# Mutations in a minibinder designed against RecX

The target was the regulatory protein RecX from Cellulomonadaceae.

Target sequence: MTRDAARGRSSADQGPVDGPEAEAVARAVVLRLLAAAPRSRQQLAEALARRDVPQATADAVLDRFTEVGLIDDGEYARMLVRSKHESRGLARRGLAAELRRRGVGEHDAQTALDELDPEDEAATARRLLDKRWESLRGVAPEVRARRVMGTLGRKGYPPGLVARLVRERMDADGHEPWDSGVADVE

Starting minibinder sequence: SKFNYKVDYTKDENGEIIAYVVEVDPGVTVVIFPAHKIEKDGKLYQQFILLFINEKGEADVAPVLIELD

The predicted pose of the binder on its target:
Amino acid sequence: MTRDAARGRSSADQGPVDGPEAEAVARAVVLRLLAAAPRSRQQLAEALARRDVPQATADAVLDRFTEVGLIDDGEYARMLVRSKHESRGLARRGLAAELRRRGVGEHDAQTALDELDPEDEAATARRLLDKRWESLRGVAPEVRARRVMGTLGRKGYPPGLVARLVRERMDADGHEPWDSGVADVE
Amino acid sequence: SKFNYKVDYTKDENGEIIAYVVEVDPGVTVVIFPAHKIEKDGKLYQQFILLFINEKGEADVAPVLIELD
Repeated sequence: MTRDAARGRSSADQGPVDGPEAEAVARAVVLRLLAAAPRSRQQLAEALARRDVPQATADAVLDRFTEVGLIDDGEYARMLVRSKHESRGLARRGLAAELRRRGVGEHDAQTALDELDPEDEAATARRLLDKRWESLRGVAPEVRARRVMGTLGRKGYPPGLVARLVRERMDADGHEPWDSGVADVE
Repeated sequence: SKFNYKVDYTKDENGEIIAYVVEVDPGVTVVIFPAHKIEKDGKLYQQFILLFINEKGEADVAPVLIELD
């Protein structure tokens, strides 16, 4: 009934060609990567492209893995948000940048970010500020405030929140109000 | 019922097991890849990725999640 196409075989150690061999190679690469860690679809597509897997073959394999739930960018996004907020203290804006860098679509990224509780975000900001503030014991107060604001800014915390937390900490330590350019905004 | 499948395995260059190979019927193979753990709804799971190969060499995949206590 079905007749096998004539099999062309290039020399050993050549990259994958179209057809069943290319699909088997693609599947093996994706399986190995997923076994090791959660991956976005884009990360897997890039890995297949680096191994010269034809795009049509890569798409077919990635589509099947997505259909059966082995690839799920929504789940990937949720795990990334939780992991990076807990381990590195990234706030919403920093987490959004991480998700974009890994190729997560806007809908999946937004959904995952909406699960981040603002109260947890603020509590993490306070903990990071206190830890960084203590590590700068002995530094002039104005320099100390500037460095702490830089640290939290790079993690993606809103500038208004950061400025308020720094002002509160300086007041608690009995320092003169720091002029950050936002000190008089209410 | 009592089913005792012969389980073979494959290893990487460092001797770490990367998959288990089980022939479940004549010419039908399941390759089982242990994968990373997943947390869902406050519970921790061990994920396995199954690769099914039929007697014609056609392949398909599926996940399996086993809850860890």

All structures and outcomes described here came from computational prediction rather than measurement, and real binding may differ.

## H36D

The prediction for H36D was far weaker binding than that of the starting design, which served as the template, the best design so far. Binder H36, on strand 3, had rested against target A37 and P38, and its backbone had hydrogen-bonded to that of target A35. The variant could not be placed on the target with confidence. Aspartate could in principle keep a backbone bond, so the likelier problem was a charge beside nonpolar residues.

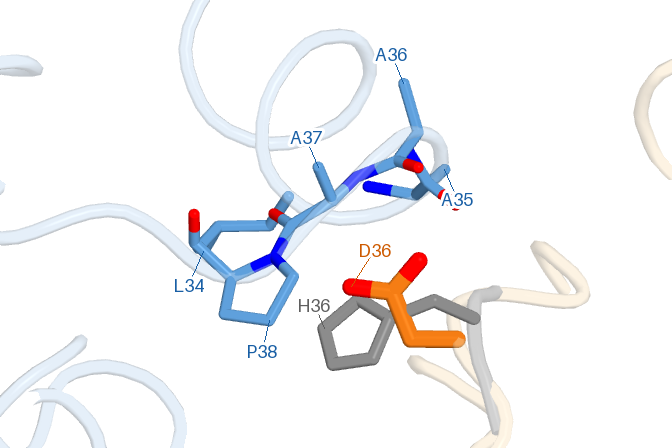
H36D is shown laid onto the earlier design's pose near target A35, A37 and P38, with the old side chain gray, the new one orange and target residues blue. Each close-up shows one of several predicted models, with close polar atoms joined by dashes; the description keeps to bonds found in a majority of the models.

## V61F

By the model's reckoning, V61F was a much weaker binder than the template. Binder V61, on strand 5, had nestled among target R27, F65 and L70, but no reliable complex emerged with phenylalanine. The ring probably needed more room than this site offered.

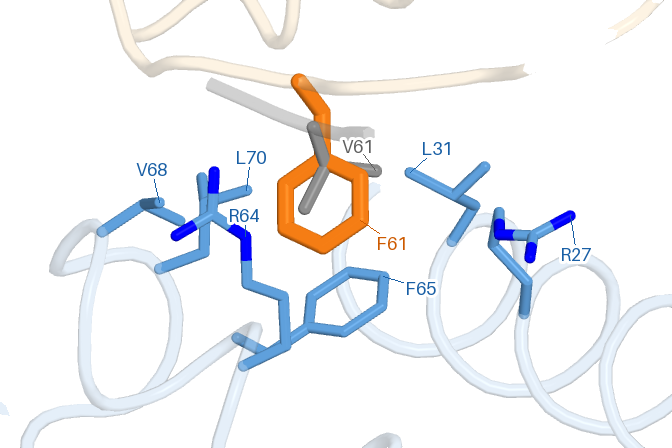
V61F is shown with target R27, F65, L70 and their neighbors.

## D60I

Against the target, D60I made for a far worse predicted binder. Binder D60, on strand 5, had formed a salt bridge with target R64. Isoleucine cannot pair with arginine in this way, and the binding mode became uncertain, suggesting that the charge pair helped to locate the strand.

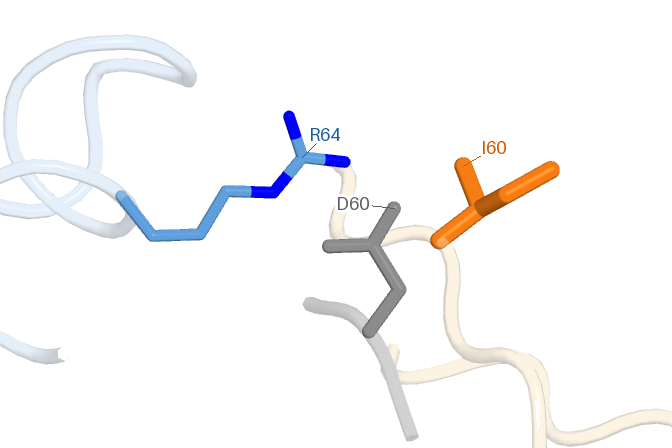
D60I is shown beside target R64.

## V61Q

V61Q seemed to diminish predicted affinity sharply. No dependable arrangement replaced the one in which binder V61 had met target R27, F65 and L70. Glutamine is longer than valine, and its amide would probably have lacked hydrogen-bond partners against the phenylalanine and leucine.

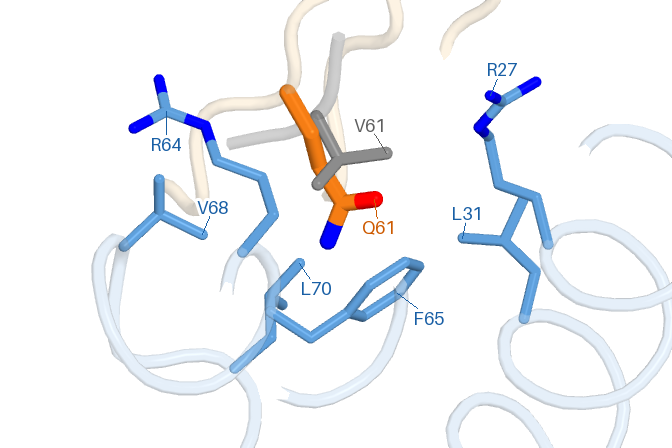
V61Q is shown laid onto the earlier design's pose near target R27, F65 and L70.

## E39L/L51F/A62R

In mutant E39L/L51F/A62R, predicted binding was greatly diminished. All three binder positions had been peripheral: E39 on strand 3 had grazed target R82, L51 on strand 4 had brushed target R27 and L31, and A62 on strand 5 had lain at the edge of target V68 and L70. The variant had no well-defined position on the target. Added bulk, or a more positive charge near the target's arginines, may have contributed, but no mutation could be singled out.

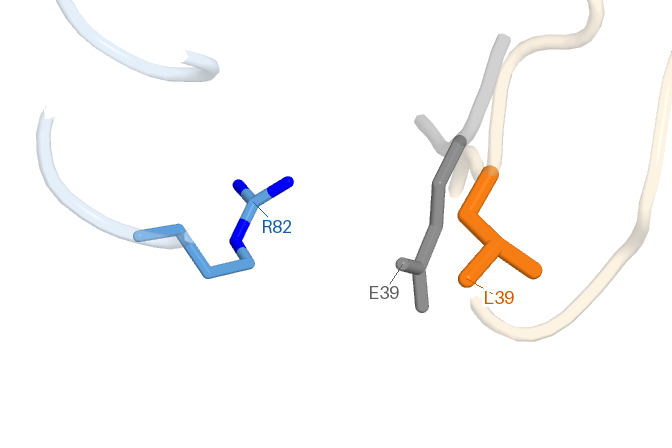
E39L is shown laid onto the earlier design's pose near target R82.

## V61W

With V61W, binding was expected to be much poorer. The model found no convincing way to seat the binder once tryptophan replaced the valine that had contacted target R27, F65 and L70. Together with the phenylalanine and glutamine variants, this pointed to a site suited to a compact nonpolar side chain.

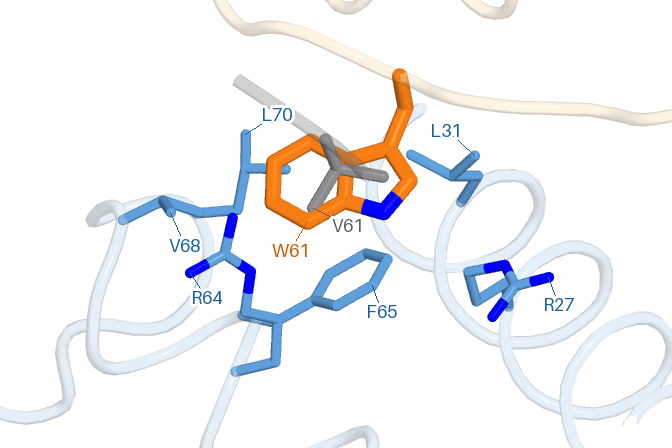
V61W is shown with target R27, F65, L70 and their neighbors.

## A35Y/L51E/A59E

The call for A35Y/L51E/A59E was that predicted binding went down. Binder A35, on strand 3, had lain against the target's own A35, while binder A59, on strand 5, had touched target R27. Binder L51 had only skimmed target R27 and L31. The new complex was too uncertain to interpret. Tyrosine might have crowded the close alanine-to-alanine contact, although its effect could not be separated from those of the glutamates.

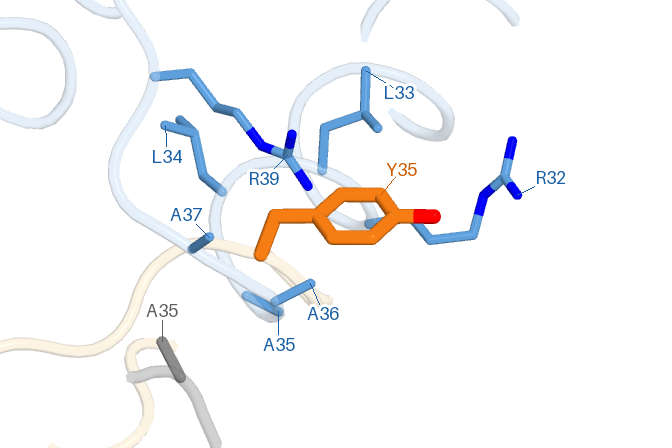
A35Y is shown laid onto the earlier design's pose near target A35 and the surrounding residues.

## F33H

The model reckoned F33H a stronger binder than the template. At binder position 33, on strand 3, histidine lay against target L31 as phenylalanine had. Elsewhere, binder A35 lost contact with target A35, and binder V61 with target R27, so the contacts did not explain the gain. A smaller, more polar ring may simply have suited this spot better. The variant became the template.

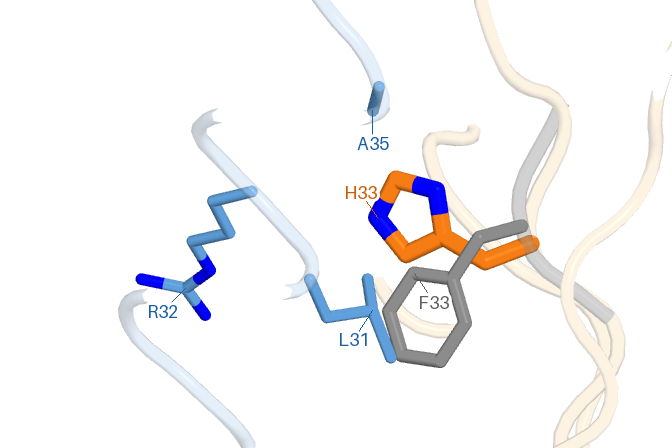
F33H is shown with target L31, R32 and A35.

## A62V

A62V made for an essentially unchanged binder in the prediction. Binder A62 had only brushed target L70, and valine made no consistent contact, while binder A59 lost its contact with target R27. The side chain at position 62 apparently contributed little, and the mutation was not kept.

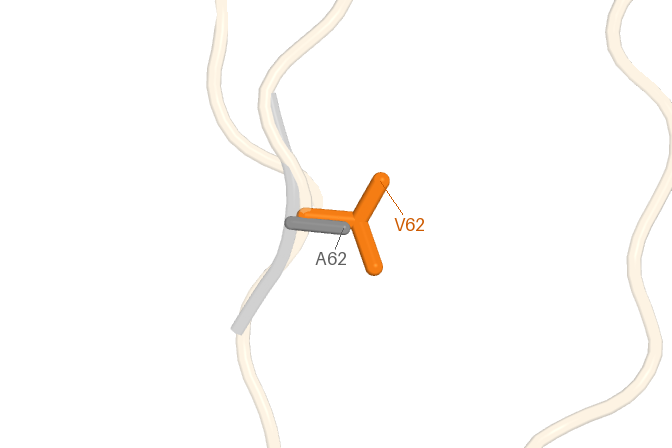
A62V is shown with no target residue close enough to be drawn.

## P63N

P63N seemed to enhance modelled affinity. Binder P63, on strand 5, had rested on target V68 and L70. Asparagine kept the L70 contact, exchanged V68 for target G69, and hydrogen-bonded to the backbone of that glycine. Binder A35 also regained its contact with target A35. Loops often leave backbone groups free for a partner, and proline cannot donate a hydrogen bond, so the new bond was a plausible source of the gain. P63N joined F33H in the template.

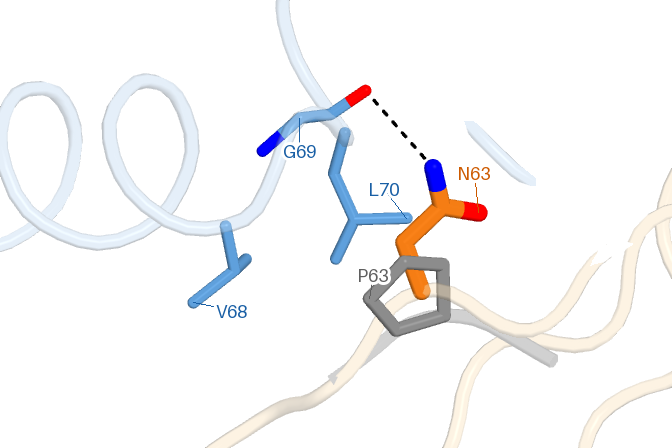
P63N is shown with target V68, G69 and L70.

## H36V/E39P/L51E

For mutant H36V/E39P/L51E, the model predicted enhanced binding. In the template, binder H36 had hydrogen-bonded to the backbone of target L34 and contacted target A37 and P38, of which valine retained only the A37 contact. Binder E39 had grazed target R82, whereas proline settled against target M79, a nonpolar partner suited to its ring. At binder position 51, leucine had leaned on target R27, and glutamate lay against target L31, presumably through its methylene groups, with no salt bridge evident.

The credit could not be divided among these mutations. Their combined result did show that histidine was dispensable at position 36, and that L51E, previously part of a weaker variant, could be accommodated. All three were carried forward.

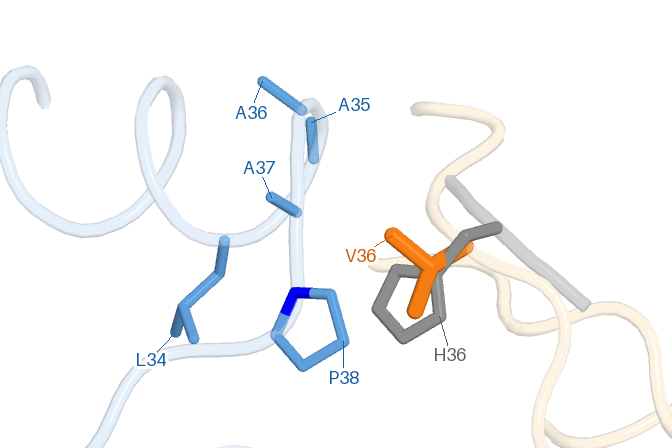
H36V is shown with target residues L34 through P38.

## I18D

With I18D, binding was expected to be comparable to the template's. Neither isoleucine nor aspartate at this binder position on strand 2 held a lasting contact with the target, which probably explained why so marked a chemical change mattered so little. The template was retained.

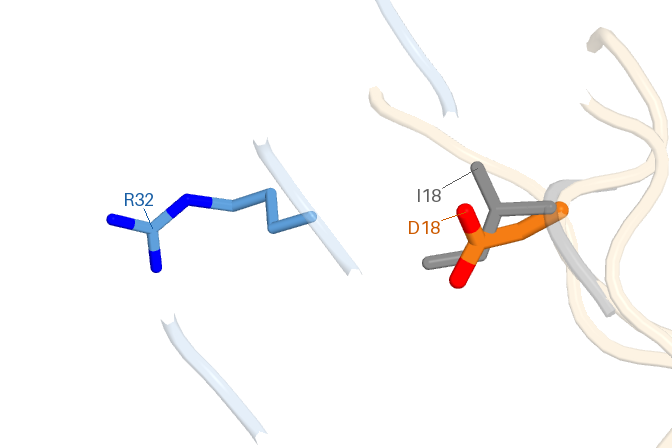
I18D is shown with target R32.

## D60P

The prediction for D60P was a steep fall in binding. The salt bridge from binder D60 to target R64 disappeared, proline found no stable contact of its own, and binder V61 lost the contact with target R27 that it had by then recovered. Proline may also have distorted the strand, but the similar result with isoleucine implicated the missing carboxylate in both cases.

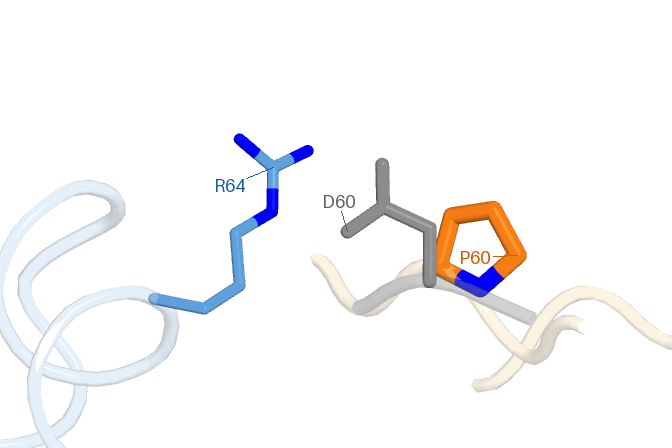
D60P is shown beside target R64.

## H33L

By the model's estimate, H33L was a far weaker binder than the template. Binder H33 had lain against target L31, whereas leucine only grazed target A35, and the binder shifted on the target. Binder I49, on strand 4, lost contact with target A35, and binder V61 with target R27. Since both phenylalanine and histidine had reached L31, a flat ring seemed to matter more here than hydrophobicity alone.

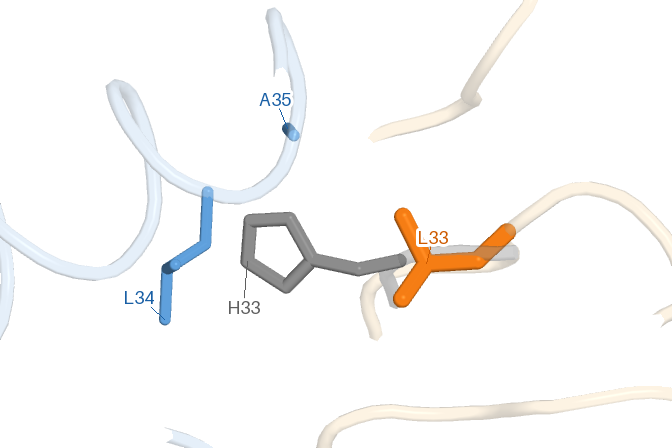
H33L is shown near target L34 and A35, with the old binder laid onto the new pose.

## E51D

Against the target, E51D left the binder about as good in the prediction. The shorter acid at binder position 51 still reached target L31. Binder P39 gained a contact with target R82, while binder V61 lost its contact with target R27. Either acid appeared acceptable, and the template kept glutamate.

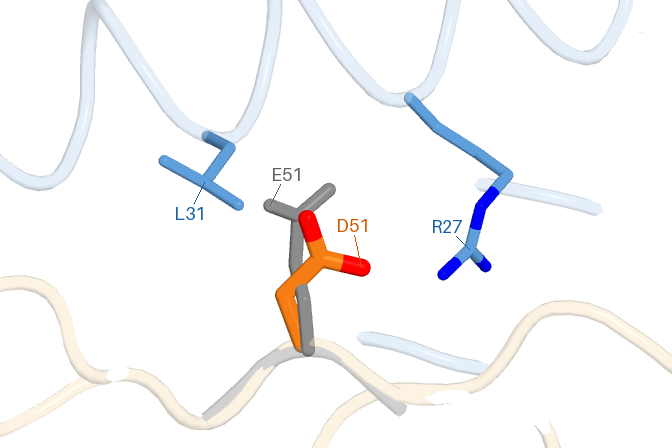
E51D is shown with target R27 and L31.

## P39Y/E51Q/A59L

P39Y/E51Q/A59L seemed to reduce predicted affinity severely. Tyrosine at binder position 39 gave up proline's contact with target M79 and only skimmed target E75. Glutamine at 51 made just glancing contact with target R27 and L31, where glutamate had sat against L31. Leucine at 59 still met target R27, as alanine had, but binder I49 lost contact with target A35. Looser packing or the loss of negative charge could have been responsible, and the individual effects remained unresolved.

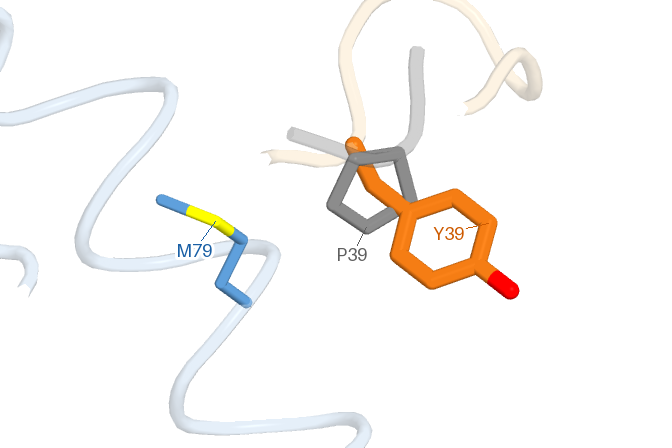
P39Y is shown with target M79.

## I49M/E51M/A62G

Mutant I49M/E51M/A62G showed diminished binding in the model. Methionine at binder position 49 kept isoleucine's contacts with target L31, L34, A35 and L70, and methionine at 51 still met target L31. Glycine at 62 brushed target V68 and L70, where alanine had brushed only L70. Elsewhere, binder A35 lost target A35 and binder V61 lost target R27. Those losses had also accompanied the favorable F33H, so they explained little. Greater flexibility or removal of the acid may have been costly, but neither was tested alone, and the variant was set aside.

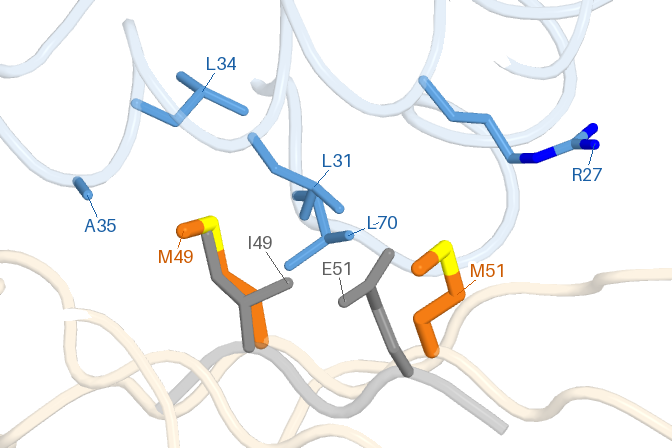
I49M and E51M are shown with target R27, L31, L34, A35 and L70.

## The final design and the preferences of RecX

The best design carried F33H/H36V/E39P/L51E/P63N. It was predicted to bind far better than the starting design, and its interface was modelled with confidence.

Final minibinder sequence: SKFNYKVDYTKDENGEIIAYVVEVDPGVTVVIHPAVKIPKDGKLYQQFILEFINEKGEADVANVLIELD

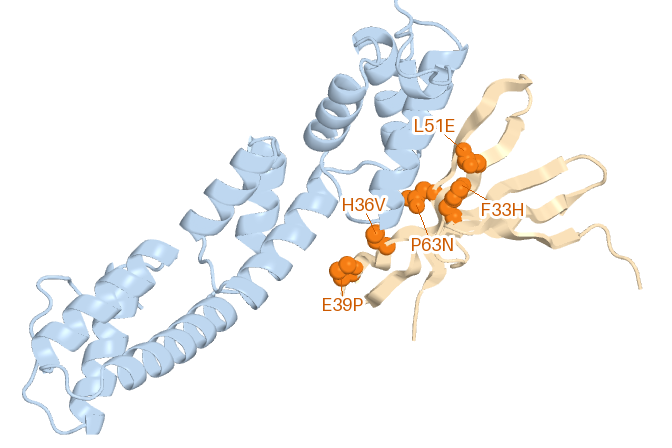
The final complex is shown with the target pale blue, the binder pale orange and the side chains that differ from the start as orange spheres.

The predictions favored a binder whose strands covered the target's nonpolar patch of L31, L34, A35, F65 and L70 with modestly sized side chains. Binder I49 and V61 occupied this patch, and valine at 61 was strongly preferred to larger aromatic or polar residues. Around it, single mutations supported a ring at binder position 33 against target L31, with histidine the best of those tried, an aspartate at 60 paired with target R64, and an asparagine at 63 bonded to the backbone of target G69.

Other preferences were less certain because they rested on combined mutations. The favored design placed binder V36 against target A37, P39 against target M79 and an acid at 51 beside target L31. It kept alanines at binder positions 35 and 59, facing target A35 and R27, and its unchanged I38 contacted target E75. The substitutions tried singly at binder positions 18 and 62 made little difference. The predictions argued most clearly against aspartate at 36, leucine at 33, a larger side chain at 61 and removal of the salt bridge at 60.